Researcher: An aspartate on a target helix sits within reach of three binder side chains at once. The target is a Dam-replacing protein HTH domain-containing protein from Eubacteriales, possibly just one domain of it.

Target sequence: MSTLNRNTWIEDVFDCLIKIEGAIFSLDDVYQFETHLSKLHPNNRNVKAKIRQQLQFLRDDGKLEFVNDYGTYRKLF

Starting nanobody: QVQLQESGGGLVQAGGSLRLSCTTSGLTNGLTRMSWFRQAPGEEREFVGAIHLILGLTDYADSVKGRFTISRDNAKNTFYLQMNSLKTEDTAVYYCAAGERFFGGREERYLYWGQGTQVTVSS

Modeller: That is the target's Asp15, numbering sequentially along each chain rather than by an antibody scheme. None of these binders has been made or assayed; structures and outcomes alike are computed.

Researcher: The binder's Thr32, in CDR1, rests against that aspartate. Would Thr32→Ile compromise the hold?

Modeller: Yes, the predicted hold weakens, and no reliable pose emerges. A larger, wholly nonpolar side chain may sit poorly beside a carboxylate.

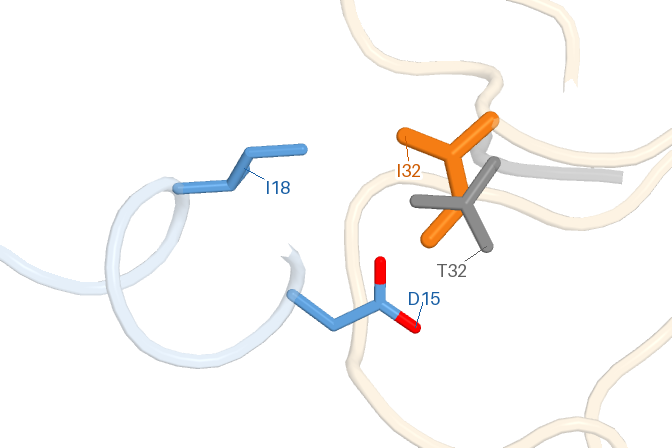
Thr32→Ile near target Asp15 and Ile18, with the old side chain gray, the new one orange and target residues blue. Throughout, dashed lines are the polar contacts of just the one model drawn; the description keeps to bonds found in a majority of the models.

Researcher: Leu57 in CDR2 lies against the target's Glu11. Would Leu57→Tyr strengthen the grip?

Modeller: No, predicted binding stays roughly where it was. The ring keeps Glu11 and also reaches target Ile10, so there seems to be room but little to gain. Leucine stays.

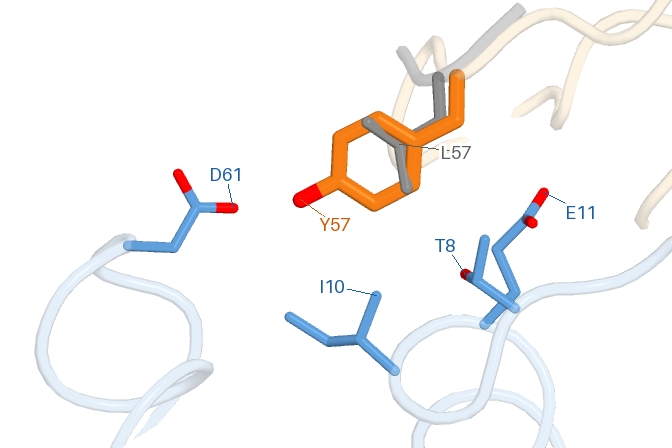
Leu57→Tyr with target Thr8, Ile10, Glu11 and Asp61.

Researcher: His52, also in CDR2, contacts the target's Glu11 and Phe14 and hydrogen-bonds to Asp15. How does His52→Phe fare against the baseline?

Modeller: Far worse in the prediction, with no dependable placement. Phenylalanine keeps a ring but cannot donate a hydrogen bond, probably leaving Asp15 short of a partner.

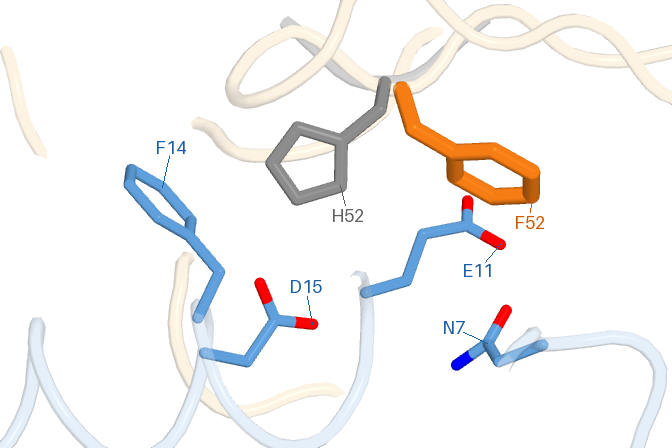
His52→Phe, laid onto the earlier pose, with target Asn7, Glu11, Phe14 and Asp15.

Researcher: Asp59 in CDR2 leans on the target's Arg6 and forms a salt bridge with it. What happens with Asp59→Glu?

Modeller: Predicted binding goes down, and the pose becomes uncertain. The charge is unchanged, so the extra methylene may misplace the carboxylate.

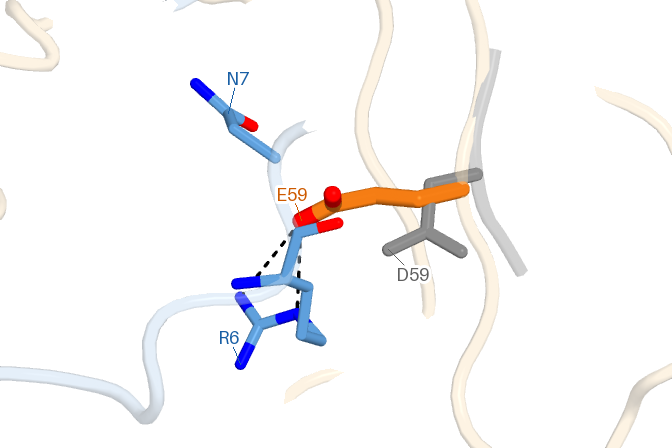
Asp59→Glu with target Arg6 and Asn7.

Researcher: Arg33 in CDR1 hydrogen-bonds to the target's Asn7 and forms salt bridges with Glu11 and Asp15. Any benefit from Arg33→Val?

Modeller: None. It is a large predicted liability, without a convincing pose. Short, uncharged valine presumably leaves those acids uncompensated.

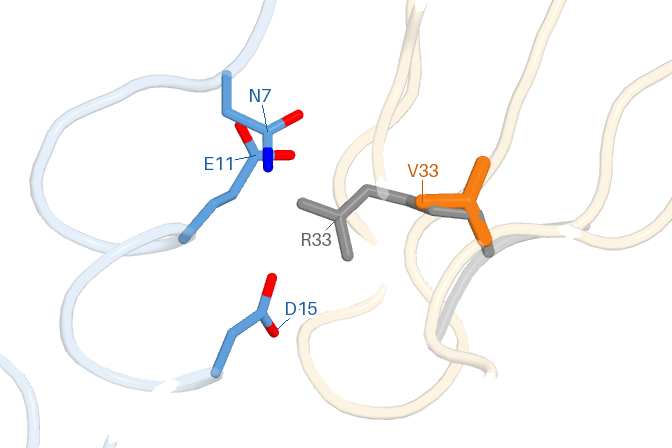
Arg33→Val with target Asn7, Glu11 and Asp15.

Researcher: Glu108 in CDR3 only grazes the target's Asn7. Rate Glu108→Ser as positive, negative or null for affinity.

Modeller: Negative, by prediction. Serine makes no lasting target contact, although the binder's Phe103 picks up target Leu40. Losing so faint a touch hardly explains the result.

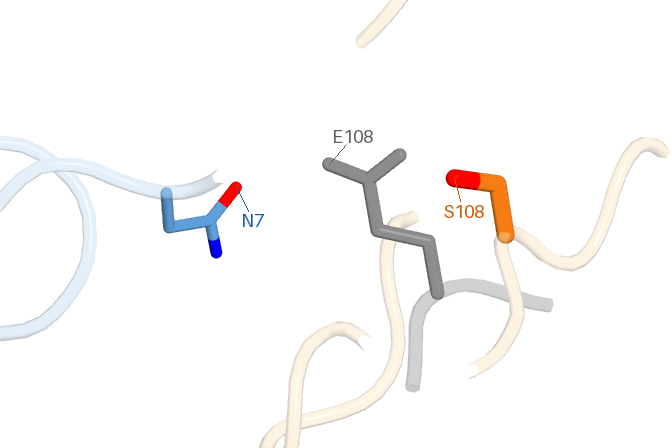
Glu108→Ser beside target Asn7.

Researcher: Arg106 in CDR3 hydrogen-bonds to the backbone of target Lys39 and rests on Leu40. Would Arg106→Glu compromise the hold?

Modeller: Unlikely; the modelled hold tightens, and this variant becomes the baseline. Glutamate has no persistent target contact, so contacts don't explain the gain. Removing a positive charge near Lys39 may help.

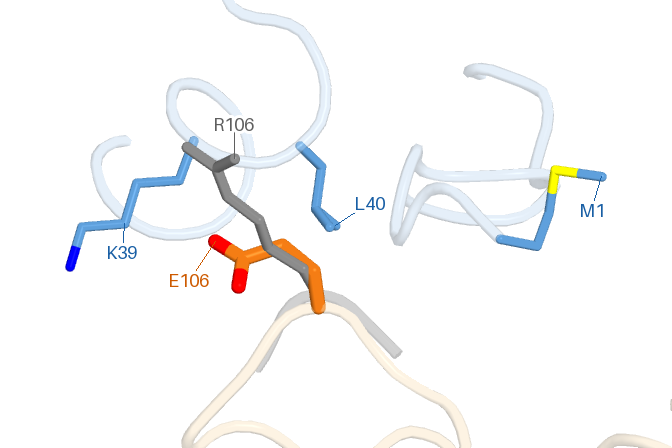
Arg106→Glu with target Met1, Lys39 and Leu40.

Researcher: The binder's Thr32 still lies on target Asp15. Would Thr32→Glu strengthen the grip?

Modeller: No, the predicted grip weakens sharply. Glutamate contacts Asp15 and target Ile18, but brings two negative charges close together, and they probably repel.

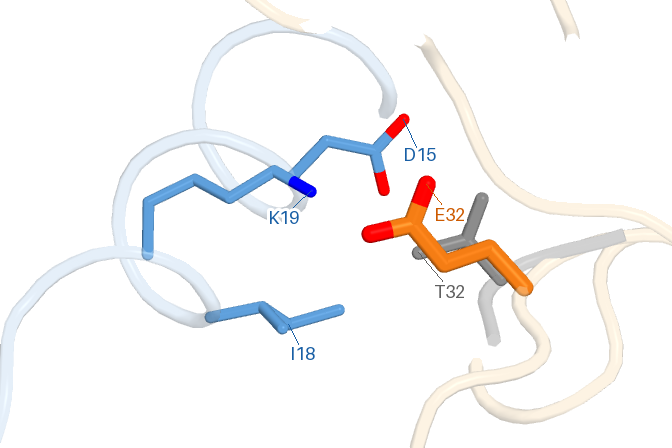
Thr32→Glu with target Asp15, Ile18 and Lys19.

Researcher: Leu55 in CDR2 nestles against the target's Glu11, Phe14 and Lys63. How does Leu55→Phe compare with the baseline?

Modeller: It is predicted to fare far worse, with no trustworthy pose. Both residues are hydrophobic, which suggests a shape problem: a broad, rigid ring may not fit here.

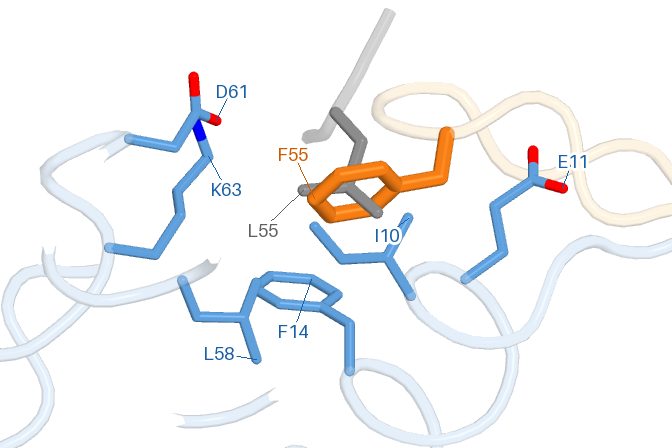
Leu55→Phe with target Ile10, Glu11, Phe14, Leu58, Asp61 and Lys63.

Researcher: Its neighbor Ile54 touches the target's Phe14 and Lys63. What happens with Ile54→Tyr?

Modeller: Predicted binding goes up, and the edit joins the baseline. Tyrosine keeps Phe14 and trades Lys63 for Ile18 and Phe77, a hydrophobic patch that plausibly suits a flat ring. Elsewhere, binder Leu55 gains target Ile10, while binder Arg101 loses its salt bridge with target Asp12.

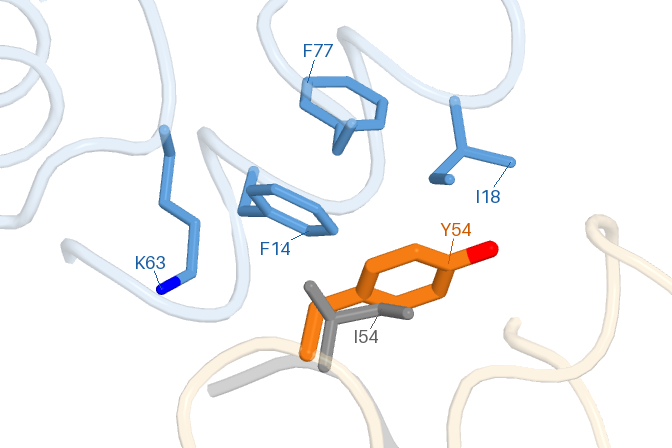
Ile54→Tyr with target Phe14, Ile18, Lys63 and Phe77.

Researcher: Arg101, in CDR3, now lies against the target's Asp15 and Leu40. Any benefit from Arg101→Pro?

Modeller: Yes, a predicted benefit, so it is carried forward. Proline keeps only Asp15. The binder's Asp59 also stops leaning on target Arg6, and its Glu100 loses a salt bridge with target Lys19. With contacts lost, the gain may come from proline restraining the loop in a useful shape.

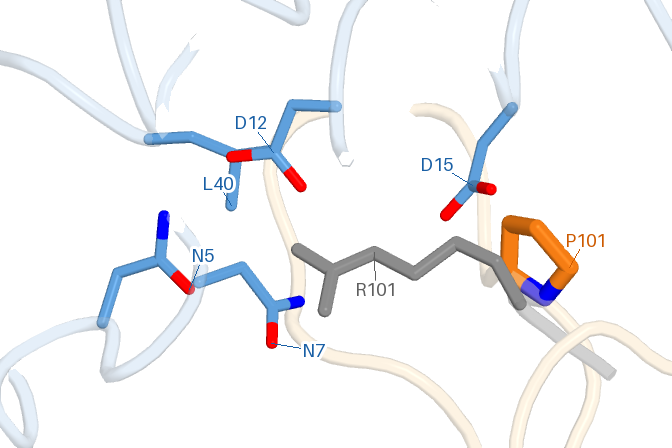
Arg101→Pro with target Asn5, Asn7, Asp12, Asp15 and Leu40.

Researcher: With that proline resting on target Asp15, how would you rate Pro101→Asn?

Modeller: Negative for predicted affinity. Asparagine merely brushes Asp15, and binder Glu108 loses a hydrogen bond it makes to target Asn7 in the baseline. A looser loop could account for both.

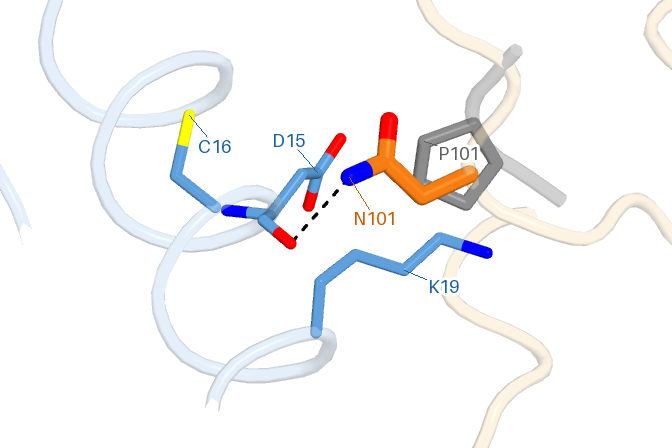
Pro101→Asn with target Asp15, Cys16 and Lys19.

Researcher: The binder's Tyr54 covers target Phe14, Ile18 and Phe77. Would reverting it, Tyr54→Ile, compromise the hold?

Modeller: Yes, severely, according to the prediction. Isoleucine returns to Phe14 and Lys63, the pose shifts, and binder Phe103 loses target Cys16, Lys19 and Phe33. The tyrosine may therefore help position the whole binder, including CDR3.

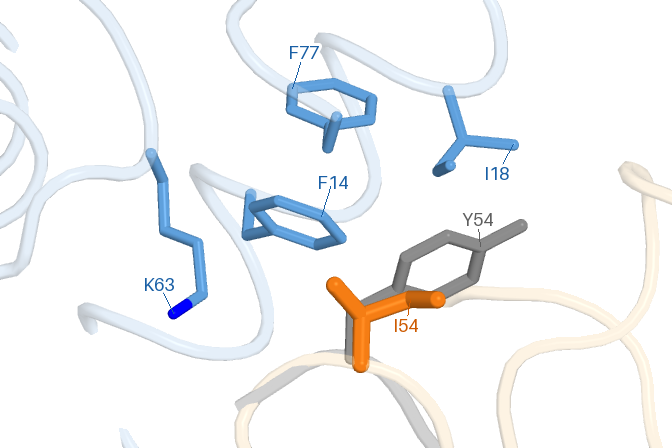
Tyr54→Ile with target Phe14, Ile18, Lys63 and Phe77.

Researcher: The baseline's Pro101 contacts target Asp15. Would Pro101→Leu strengthen the grip?

Modeller: No, the computed grip weakens. Leucine still touches Asp15 and binder Asp59 settles back against target Arg6, but the bond from binder Glu108 to target Asn7 goes again. Charged, polar and hydrophobic alternatives all trail proline, pointing to its backbone constraint.

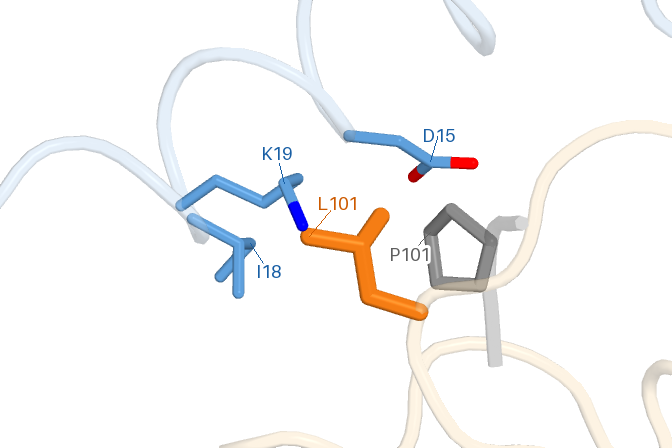
Pro101→Leu with target Asp15, Ile18 and Lys19.

Researcher: How does Thr32→His fare, given the threonine's contact with target Asp15?

Modeller: Worse, as modelled. Histidine keeps that contact and adds a hydrogen bond to Asp15, while binder Pro101 gains target Ile18 and Lys19. More contacts need not mean a better fit. Isoleucine, glutamate and histidine are all larger than threonine, so space may be tight.

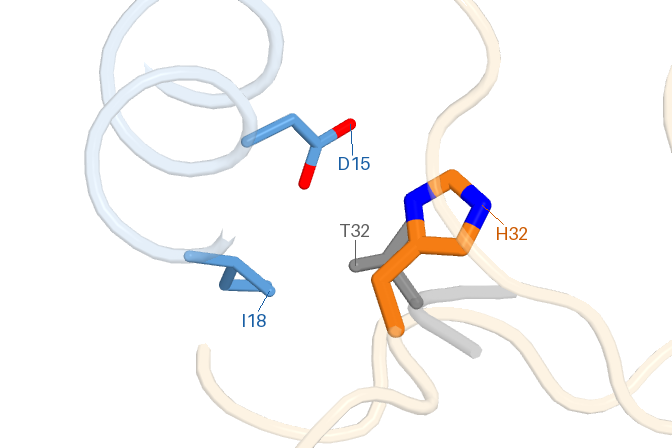
Thr32→His with target Asp15 and Ile18.

Researcher: Gly104 in CDR3 makes a backbone hydrogen bond to the target's His36. What happens with Gly104→Pro?

Modeller: Predicted binding goes down and the pose moves. Proline lands on target Arg6 and Asn7. Binder Glu100 regains target Lys19, and binder Phe102 meets Asn7 and His36. However, the binder's Phe47, Pro101 and Phe103 lose target Arg6, Asp15 and Cys16, respectively. Proline lacks glycine's backbone NH and flexibility, so it probably reshapes the loop.

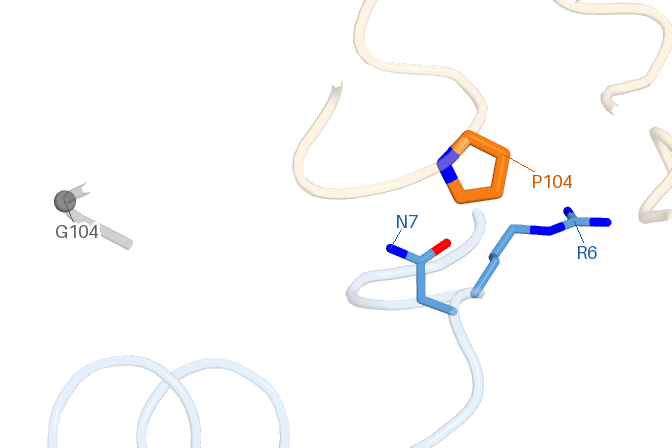
Gly104→Pro with target Arg6 and Asn7, the old binder laid onto the new pose.

Researcher: Which design is best overall?

Modeller: The one carrying Arg106→Glu + Ile54→Tyr + Arg101→Pro. It is predicted to bind far better than the start, with a confidently modelled interface.

Final sequence: QVQLQESGGGLVQAGGSLRLSCTTSGLTNGLTRMSWFRQAPGEEREFVGAIHLYLGLTDYADSVKGRFTISRDNAKNTFYLQMNSLKTEDTAVYYCAAGEPFFGGEEERYLYWGQGTQVTVSS

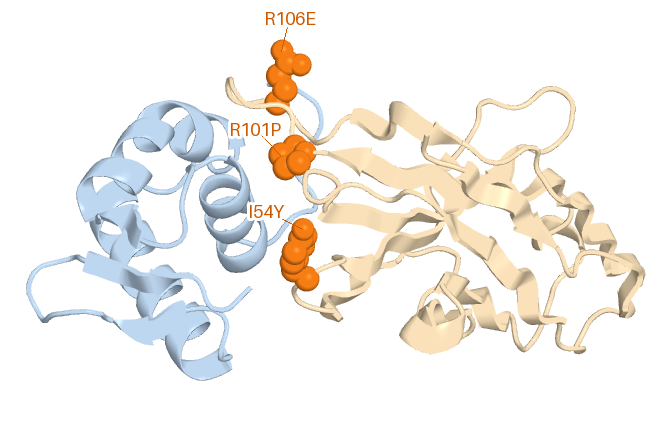
The final complex, target pale blue and binder pale orange, with side chains that differ from the start as orange spheres.

Researcher: What does this target want from a binder?

Modeller: The predictions favor precise partners for its charges: Arg33 at the target's Glu11 and Asp15, a hydrogen-bonding His52 at Asp15, small Thr32 alongside, and short, acidic Asp59 at target Arg6. Around the target's Phe14, they favor aromatic Tyr54, reaching Ile18 and Phe77, beside aliphatic Leu55. Position 57 accepts leucine or tyrosine.

In CDR3, they favor rigid Pro101, flexible Gly104, glutamate over arginine at 106, and Glu108 by target Asn7. Phe103, never itself edited, lies against the target's Asp15, Cys16, Lys19, Phe33 and His36.

They argue against bulk or negative charge at 32, nonpolar replacements at 33 and 52, a longer acid at 59, phenylalanine at 55 and proline at 104.